Mutating a nanobody against a TetR family regulator

The surface this nanobody covers is mostly helical, with small hydrophobic side chains lying beside charged ones. It belongs to a TetR family transcriptional regulator from Gammaproteobacteria. Every structure and binding effect described here is a computational prediction, not a measurement.

Target: MAQPDTVTRILDTAEVLFAERGFAETSLRNITSKAKVNLAAVNYHFGSKKSLIQAVFARYLDPFTERFHTALDELEARHGGEQGPIPLEELLETMARTVLEVPAERNSLKVFMRLLGLAYSQAQGHLRRFIREEYGSVFTRFGEMVQRATPELPDAERFWRSHFILGSVIFTLSGLDALRDIAEHDYGERVSVQDLVQRMMPVLVAAMNAPLPQAEE

Starting nanobody: QVQLQESGGGLVQAGGSLRLSCTTSGFTSIIRIVSWFRQAPGEEREFVGAIDTKDGDTDYADSVKGRFTISRDNAKNTFYLQMNSLKTEDTAVYYCAARKRNFRFLDYEGFYLYWGQGTQVTVSS

Folding the sequences together gives this model.
């Protein structure tokens, strides 16, 4: 088997270490030691730790954005175009399918989910700006389609429910191996990732459709 | 969708010249870097050179520097690879590829989402 090139070794090593330890807890020296490259190679190729973090995310988000725009186009075409109805379950399934397919080539779903959790939780201003500026259009489009699929929700309620769902998905998929071990040991269940995502969809739809809080007055 | 198509390949004698074209179509405004790669039989594909579509800056592999030039037509979505002083070692299938990012690692294929089908260049002695 041919050895991966230097850039591939740096990226493969960095994404795993970031996913395992977090951004602040992973130094360039940790990465260079494990990737068996010198620091000059990292500086030459990436310039900085910030740029390396952004490159790790682009590795997932560039193909994600391409596929997701296409998948959303197909969904709209099936339902009468840009002004047609948006079935919420199909919309969430479209997101889930795209999320699973992008990391499948490198078997890196756990890494991808943990990186998303870090982007959400670790206050990386440069990374949030990078993601918004470079990938914001597909996420804005998705949000507008969620709004079309949930017209009865107030905007603030949609915001909170969407984030409850996001947190649930990232946490579950980040720790999926451990959960599958527990389910097998305690309940005798063996399920694929695809089966679990299919099981998850009606739960997420129900969460978005939960009754609105009743006013006291 | 972005689409790429190479043309201009063929047979040429060592020392000669050839110009390849890469025509782009679709949503081309998202393209930041257009690059040429080549693959000789039995070998891994290798970087030849790149052009930044925003500022026109070019970069080349050491093996072709000084002999190959990448350029772009005005207002058109066509990129050229001018190959001069050709050597038999330049025999390969030449691909154009495009990506959205201007990261420094131009030779990393993983960021090139869009690829042409390739055109054969054969340099005879």
């Amino acid at each position: 088997m041919a050895q991966p090139d230097t850039v591939t070794r740096i990226l493969d090593t960095a994404e795993v270490l970031f996913a395992e330890r977090g951004f602040a807890e992973t130094s360039l020296r940790n990465i260079t030691s494990k990737a068996k490259v010198n620091l000059a190679a990292v500086n030459y190729h990436f310039g900085s730790k910030k740029s390396l973090i952004q490159a790790v995310f682009a590795r997932y988000l560039d193909p994600f954005t391409e596929r997701f725009h296409t998948a959303l186009d197909e969904l709209e075409a099936r339902h009468g175009g840009e002004q047609g109805p948006i079935p919420l379950e199909e919309l969430l399934e479209t997101m889930a399918r795209t999320v699973l397919e992008v990391p499948a080539e490198r078997n890196s779903l756990k890494v991808f989910m943990r990186l998303l959790g870090l982007a959400y939780s670790q206050a990386q201003g440069h990374l949030r700006r990078f993601i918004r500026e470079e990938y914001g259009s597909v996420f804005t489009r998705f949000g507008e389609m969620v709004q079309r699929a949930t017209p009865e929700l107030p905007d603030a309620e949609r915001f909170w429910r969407s984030h409850f769902i996001l947190g649930s998905v990232i946490f579950t998929l980040s720790g999926l191996d451990a959960l599958r071990d527990i389910a097998e040991h305690d309940y005798g269940e063996r399920v694929s990732v695809q089966d679990l995502v299919q099981r998850m969809m009606p739960v997420l739809v129900a969460a978005m459709n939960a009754p609105l809080p009743q006013a006291e007055e | 969708q972005v689409q790429l198509q190479e043309s201009g390949g063929g047979l040429v004698q060592a020392g000669g010249s050839l110009r390849l074209s890469c025509t782009t179509s679709g949503f081309t405004s998202i393209i930041r870097i257009v690059s040429w790669f080549r693959q000789a039989p039995g070998e891994e594909r290798e970087f030849v050179g790149a052009i930044d579509t925003k500022d026109g800056d070019t970069d080349y592999a050491d093996s072709v520097k000084g002999r190959f030039t990448i350029s772009r037509d005005n207002a058109k979505n066509t990129f050229y690879l001018q190959m001069n002083s050709l050597k038999t070692e330049d025999t390969a299938v030449y691909y154009c590829a495009a990506r959205k990012r201007n990261f420094r690692f131009l030779d990393y294929e993983g960021f090139y989402l869009y690829w042409g089908q390739g055109t054969q260049v054969t340099v005879s002695s």

Numbering is sequential along each chain and follows no antibody scheme. Residues 100 to 114 are the binder's, in its CDR3 loop; all others are the target's unless stated. Each round mutates the current lead, the best design so far.

Round 1 puts glutamate in place of Phe103, which rests against the target's Ala55 and Ala58. With this mutation, the binder is predicted to bind far less readily, and it is set aside. No reliable arrangement of the complex emerges, probably because two alanines offer a buried charge no partner.

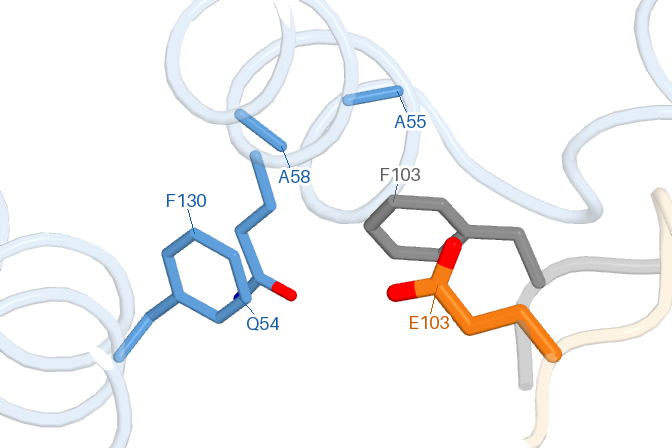
Glutamate in place of Phe103 near Ala55 and Ala58, with the old side chain gray, the new one orange and target residues blue. Only one of the repeated predictions is pictured each time, with dashes for its possible hydrogen bonds; some don't hold up in repeat predictions, and the text doesn't count them.

Round 2 puts methionine in place of Phe111, which lies against Ala55, Ala58 and Arg59. Owing to this mutation, the modelled complex strengthens, and the variant becomes the current lead. Methionine only grazes those residues and Asp62, so the contacts do not explain the gain.

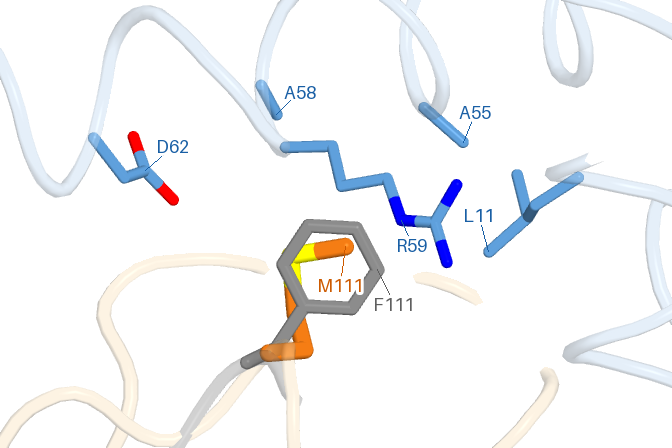
Methionine in place of Phe111, near Ala55, Ala58, Arg59 and Asp62.

Round 3 combines leucine in place of Arg104 with asparagine in place of Tyr114. The arginine hydrogen-bonds to the Asn43 backbone and leans on His45; the tyrosine touches and hydrogen-bonds to Glu66. Built into the current lead, the pair greatly loosens predicted binding and is dropped. The binder's placement becomes uncertain, and either mutation could be responsible.

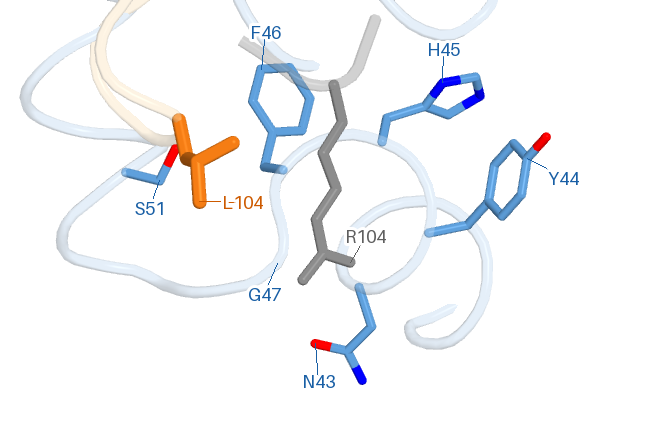
Leucine in place of Arg104, overlaid on the earlier pose near Asn43 and His45.

Round 4 tries methionine in place of Phe103, which contacts Gln54, Ala55 and Ala58, and valine in place of the lightly engaged Met111. Set against the current lead, this variant is computed to be a far weaker binder and is not kept. It has no dependable pose, and the two effects cannot be separated.

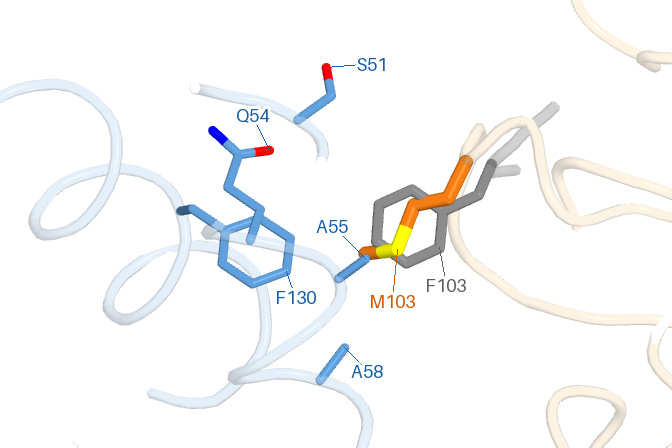
Methionine in place of Phe103, near Gln54, Ala55 and Ala58.

Round 5 puts arginine in place of Lys100 and asparagine in place of Arg101. The lysine only brushes Asp62 and Thr65, while Arg101 touches Ala58, forms salt bridges with Asp62 and Glu134, and hydrogen-bonds to Tyr135. The variant shows far better predicted binding and becomes the current lead. Arg100 now lies against Asp62 and Tyr135 and hydrogen-bonds to the Glu134 backbone, Asn101 hydrogen-bonds to Asp62, and the binder's Leu113 shifts from Asp62 to Glu66. Engaging this acidic patch from two positions may be the advantage, though neither mutation can be credited alone.

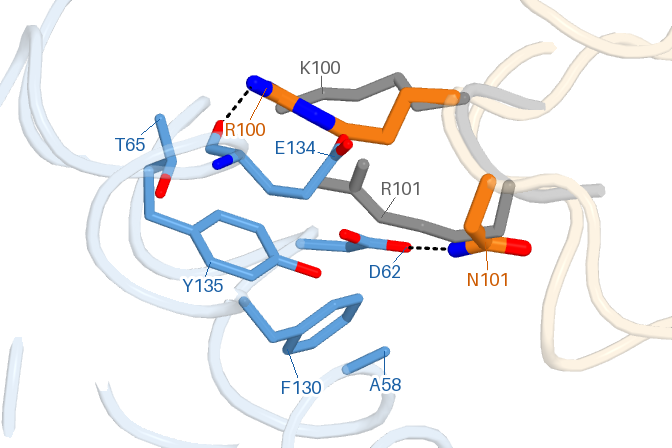
Arginine in place of Lys100 and asparagine in place of Arg101, near Asp62, Glu134 and Tyr135.

Round 6 puts proline in place of Phe105, which nestles among Val7, His45, Phe46 and Ala55 and shares a backbone hydrogen bond with His45. For this binder, proline severely hinders predicted binding, so phenylalanine stays. No convincing pose results. Proline lacks both an aromatic ring and a backbone amide hydrogen, and either loss could matter.

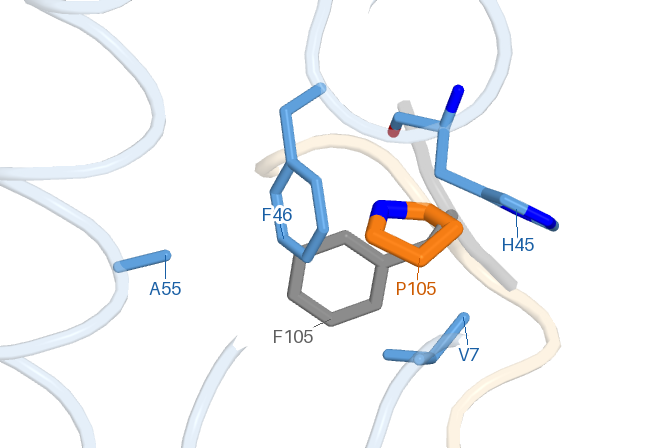
Proline in place of Phe105, near Val7, His45 and Phe46.

Round 7 puts glutamate in place of Arg104, the partner of Asn43 and His45. So altered, the binder is expected to bind far less readily, and arginine stays. The complex has no clear geometry, plausibly because glutamate cannot donate a hydrogen bond to a backbone carbonyl.

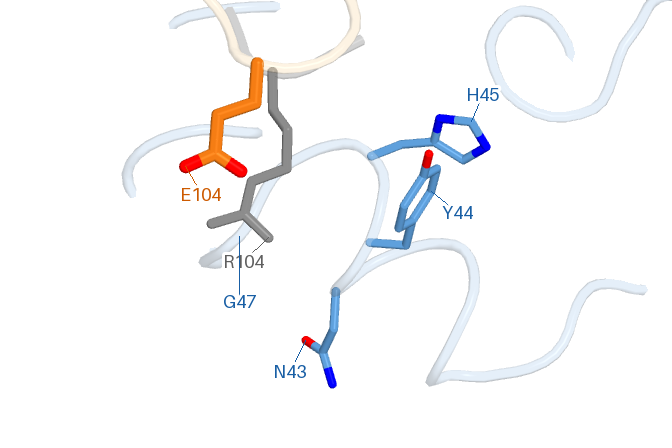
Glutamate in place of Arg104, near Asn43 and His45.

Round 8 tests the same contacts with glutamine in place of Arg104. With this mutation the modelled complex weakens sharply, and the current lead stands. The pose is again uncertain. Glutamine can donate hydrogen bonds, so arginine's reach or positive charge probably matters too.

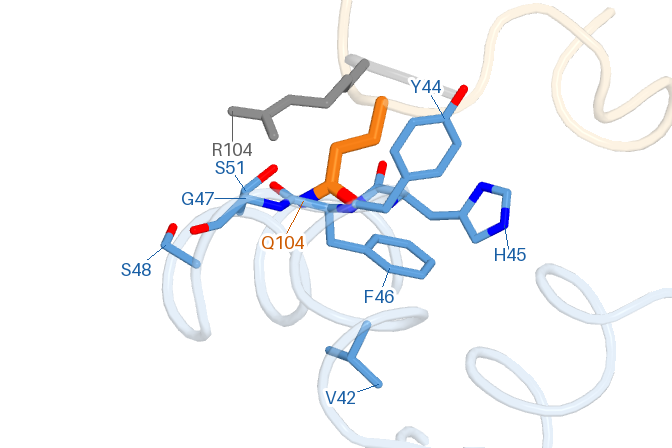
Glutamine in place of Arg104, overlaid on the earlier pose near Tyr44, His45 and Gly47.

Round 9 puts valine in place of Phe105, whose ring meets Val7, His45, Phe46 and Ala55. Engineered into the current lead, it greatly loosens predicted binding and is discarded. Valine keeps Val7, His45 and the backbone bond, and the binder's Tyr108 picks up Asp5, but contact with Phe46 and Ala55 is lost. The backbone bond apparently cannot compensate for an underfilled pocket.

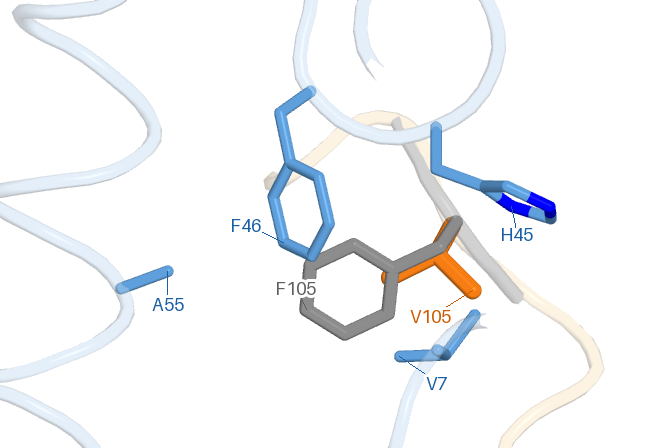
Valine in place of Phe105, near Val7, His45, Phe46 and Ala55.

Round 10 puts arginine in place of Tyr114, which lies against Glu66 and hydrogen-bonds to it. Compared with the current lead, the variant is a far weaker predicted binder, so tyrosine remains. Arginine forms a salt bridge with Glu66, and the binder's Gln1 hydrogen-bonds to Thr70, but Phe105 loses its hold on His45 and Leu113 leaves Glu66. Those losses seem to outweigh an attractive charge pair.

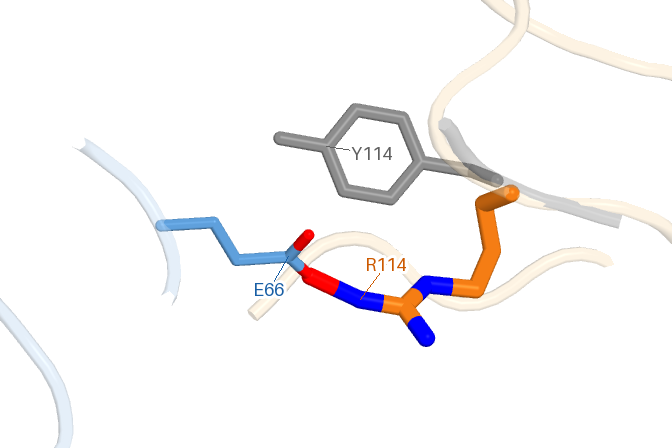
Arginine in place of Tyr114, near Glu66.

Round 11 puts histidine in place of Asn101, which hydrogen-bonds to Asp62. The variant shows better computed binding and becomes the current lead. Histidine keeps that bond, adds others to Glu134 and Tyr135, and fits against Ala58, Asp62, Phe130 and Glu134. Its polar ring likely spans this site better than the smaller amide.

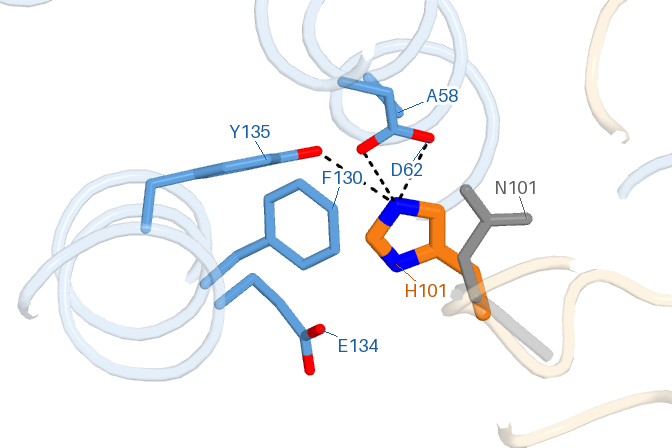
Histidine in place of Asn101, near Asp62, Phe130, Glu134 and Tyr135.

Round 12 puts histidine in place of Phe105, in the pocket formed by Val7, His45, Phe46 and Ala55. For this binder, the mutation strongly hinders predicted binding and is dropped. The new ring merely skims His45, although the binder's Met111 gains contact with Ala55. Histidine is probably too small and polar here.

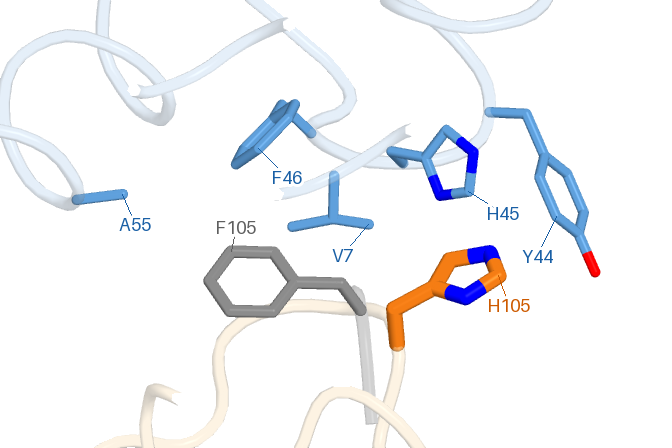
Histidine in place of Phe105, near Val7, His45 and Phe46.

Round 13 puts leucine in place of Arg100, which contacts Asp62, Tyr135 and the Glu134 backbone. Carrying leucine, the binder is predicted to bind far less readily, so arginine is retained. No trustworthy pose appears, perhaps because leucine brings neither charge nor a side-chain hydrogen bond to an acidic patch.

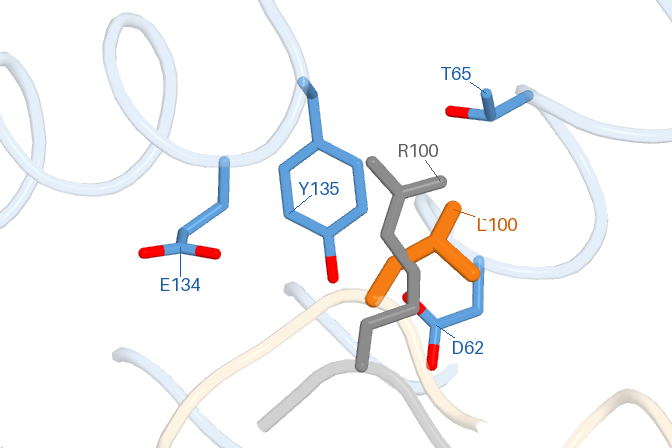
Leucine in place of Arg100, near Asp62, Glu134 and Tyr135.

Round 14 pairs tryptophan in place of Phe103 with glutamate in place of Tyr108. Phe103 touches Gln54, Ala55, Ala58 and Phe130; Tyr108 covers Val7, Thr8 and Leu11 and hydrogen-bonds to Arg59. Owing to the pair, the computed complex weakens greatly, and neither is kept. The binder cannot be placed reliably, which could reflect crowding at 103, charge on a largely nonpolar surface at 108, or both.

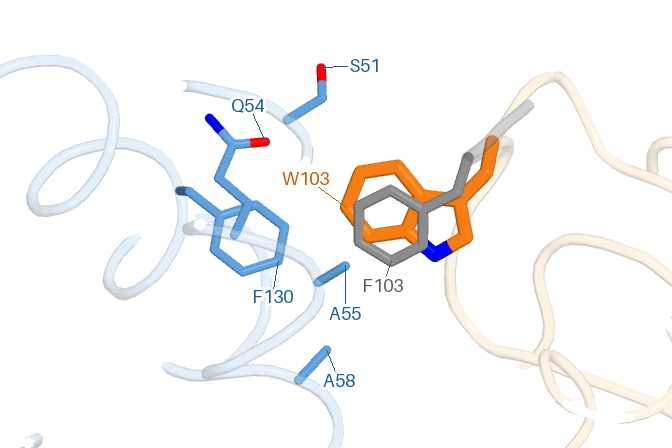
Tryptophan in place of Phe103, near Ala55, Ala58 and Phe130.

Round 15 puts tyrosine in place of Phe103, adding a hydroxyl to the ring beside Gln54, Ala55, Ala58 and Phe130. Set against the current lead, the variant is modelled as a far weaker binder and is dropped. Its pose is unresolved, suggesting a site with little tolerance for extra length or polarity.

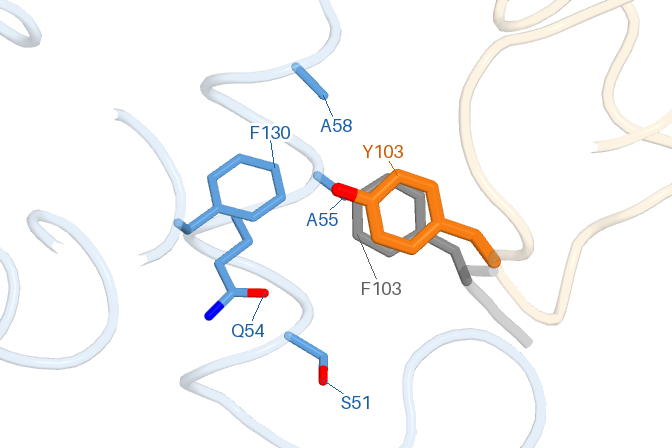
Tyrosine in place of Phe103, near Gln54, Ala58 and Phe130.

Round 16 puts histidine in place of Arg100, which reaches Asp62, Tyr135 and the Glu134 backbone. The variant shows far poorer predicted binding, and the current lead stands. Histidine makes only glancing contact with Asp62 and Glu134, presumably because it is shorter and mostly uncharged.

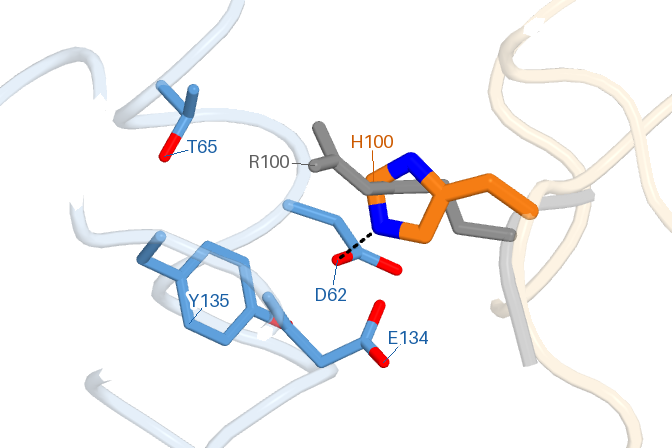
Histidine in place of Arg100, near Asp62, Glu134 and Tyr135.

The best of the series is the round 11 design, with arginine in place of Lys100, histidine in place of Arg101 and methionine in place of Phe111. It is predicted to bind far better than the start, through a confidently modelled interface.

Final nanobody: QVQLQESGGGLVQAGGSLRLSCTTSGFTSIIRIVSWFRQAPGEEREFVGAIDTKDGDTDYADSVKGRFTISRDNAKNTFYLQMNSLKTEDTAVYYCAARRHNFRFLDYEGMYLYWGQGTQVTVSS

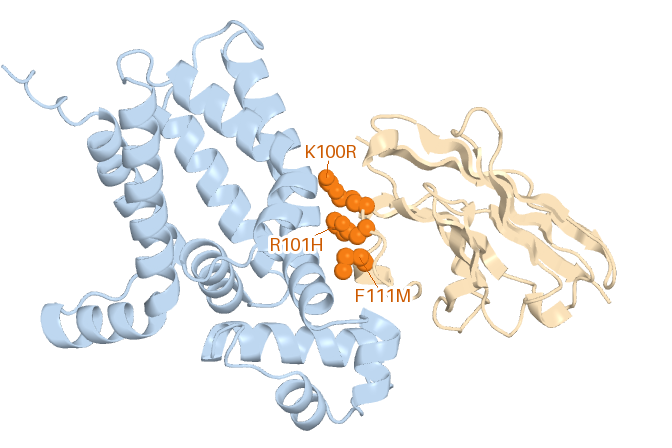
The whole final complex, with the target pale blue, the binder pale orange and side chains that differ from the start as orange spheres.

The predictions favor a CDR3 that brings aromatic rings to the target's nonpolar surface and hydrogen-bond donors to its acidic patch. That means phenylalanine at binder positions 103 and 105, and Arg100 with His101 facing the target's Asp62, Glu134 and Tyr135. They also favor Arg104 reaching the Asn43 backbone, Tyr114 against Glu66, and methionine over phenylalanine at 111, despite its scant contact. Tyr108 and Leu113 complete the interface, though neither is mutated alone. The changes to avoid are smaller or more polar replacements for the two phenylalanines, shorter replacements for the two arginines, and a salt bridge at 114 that comes at the cost of contacts elsewhere.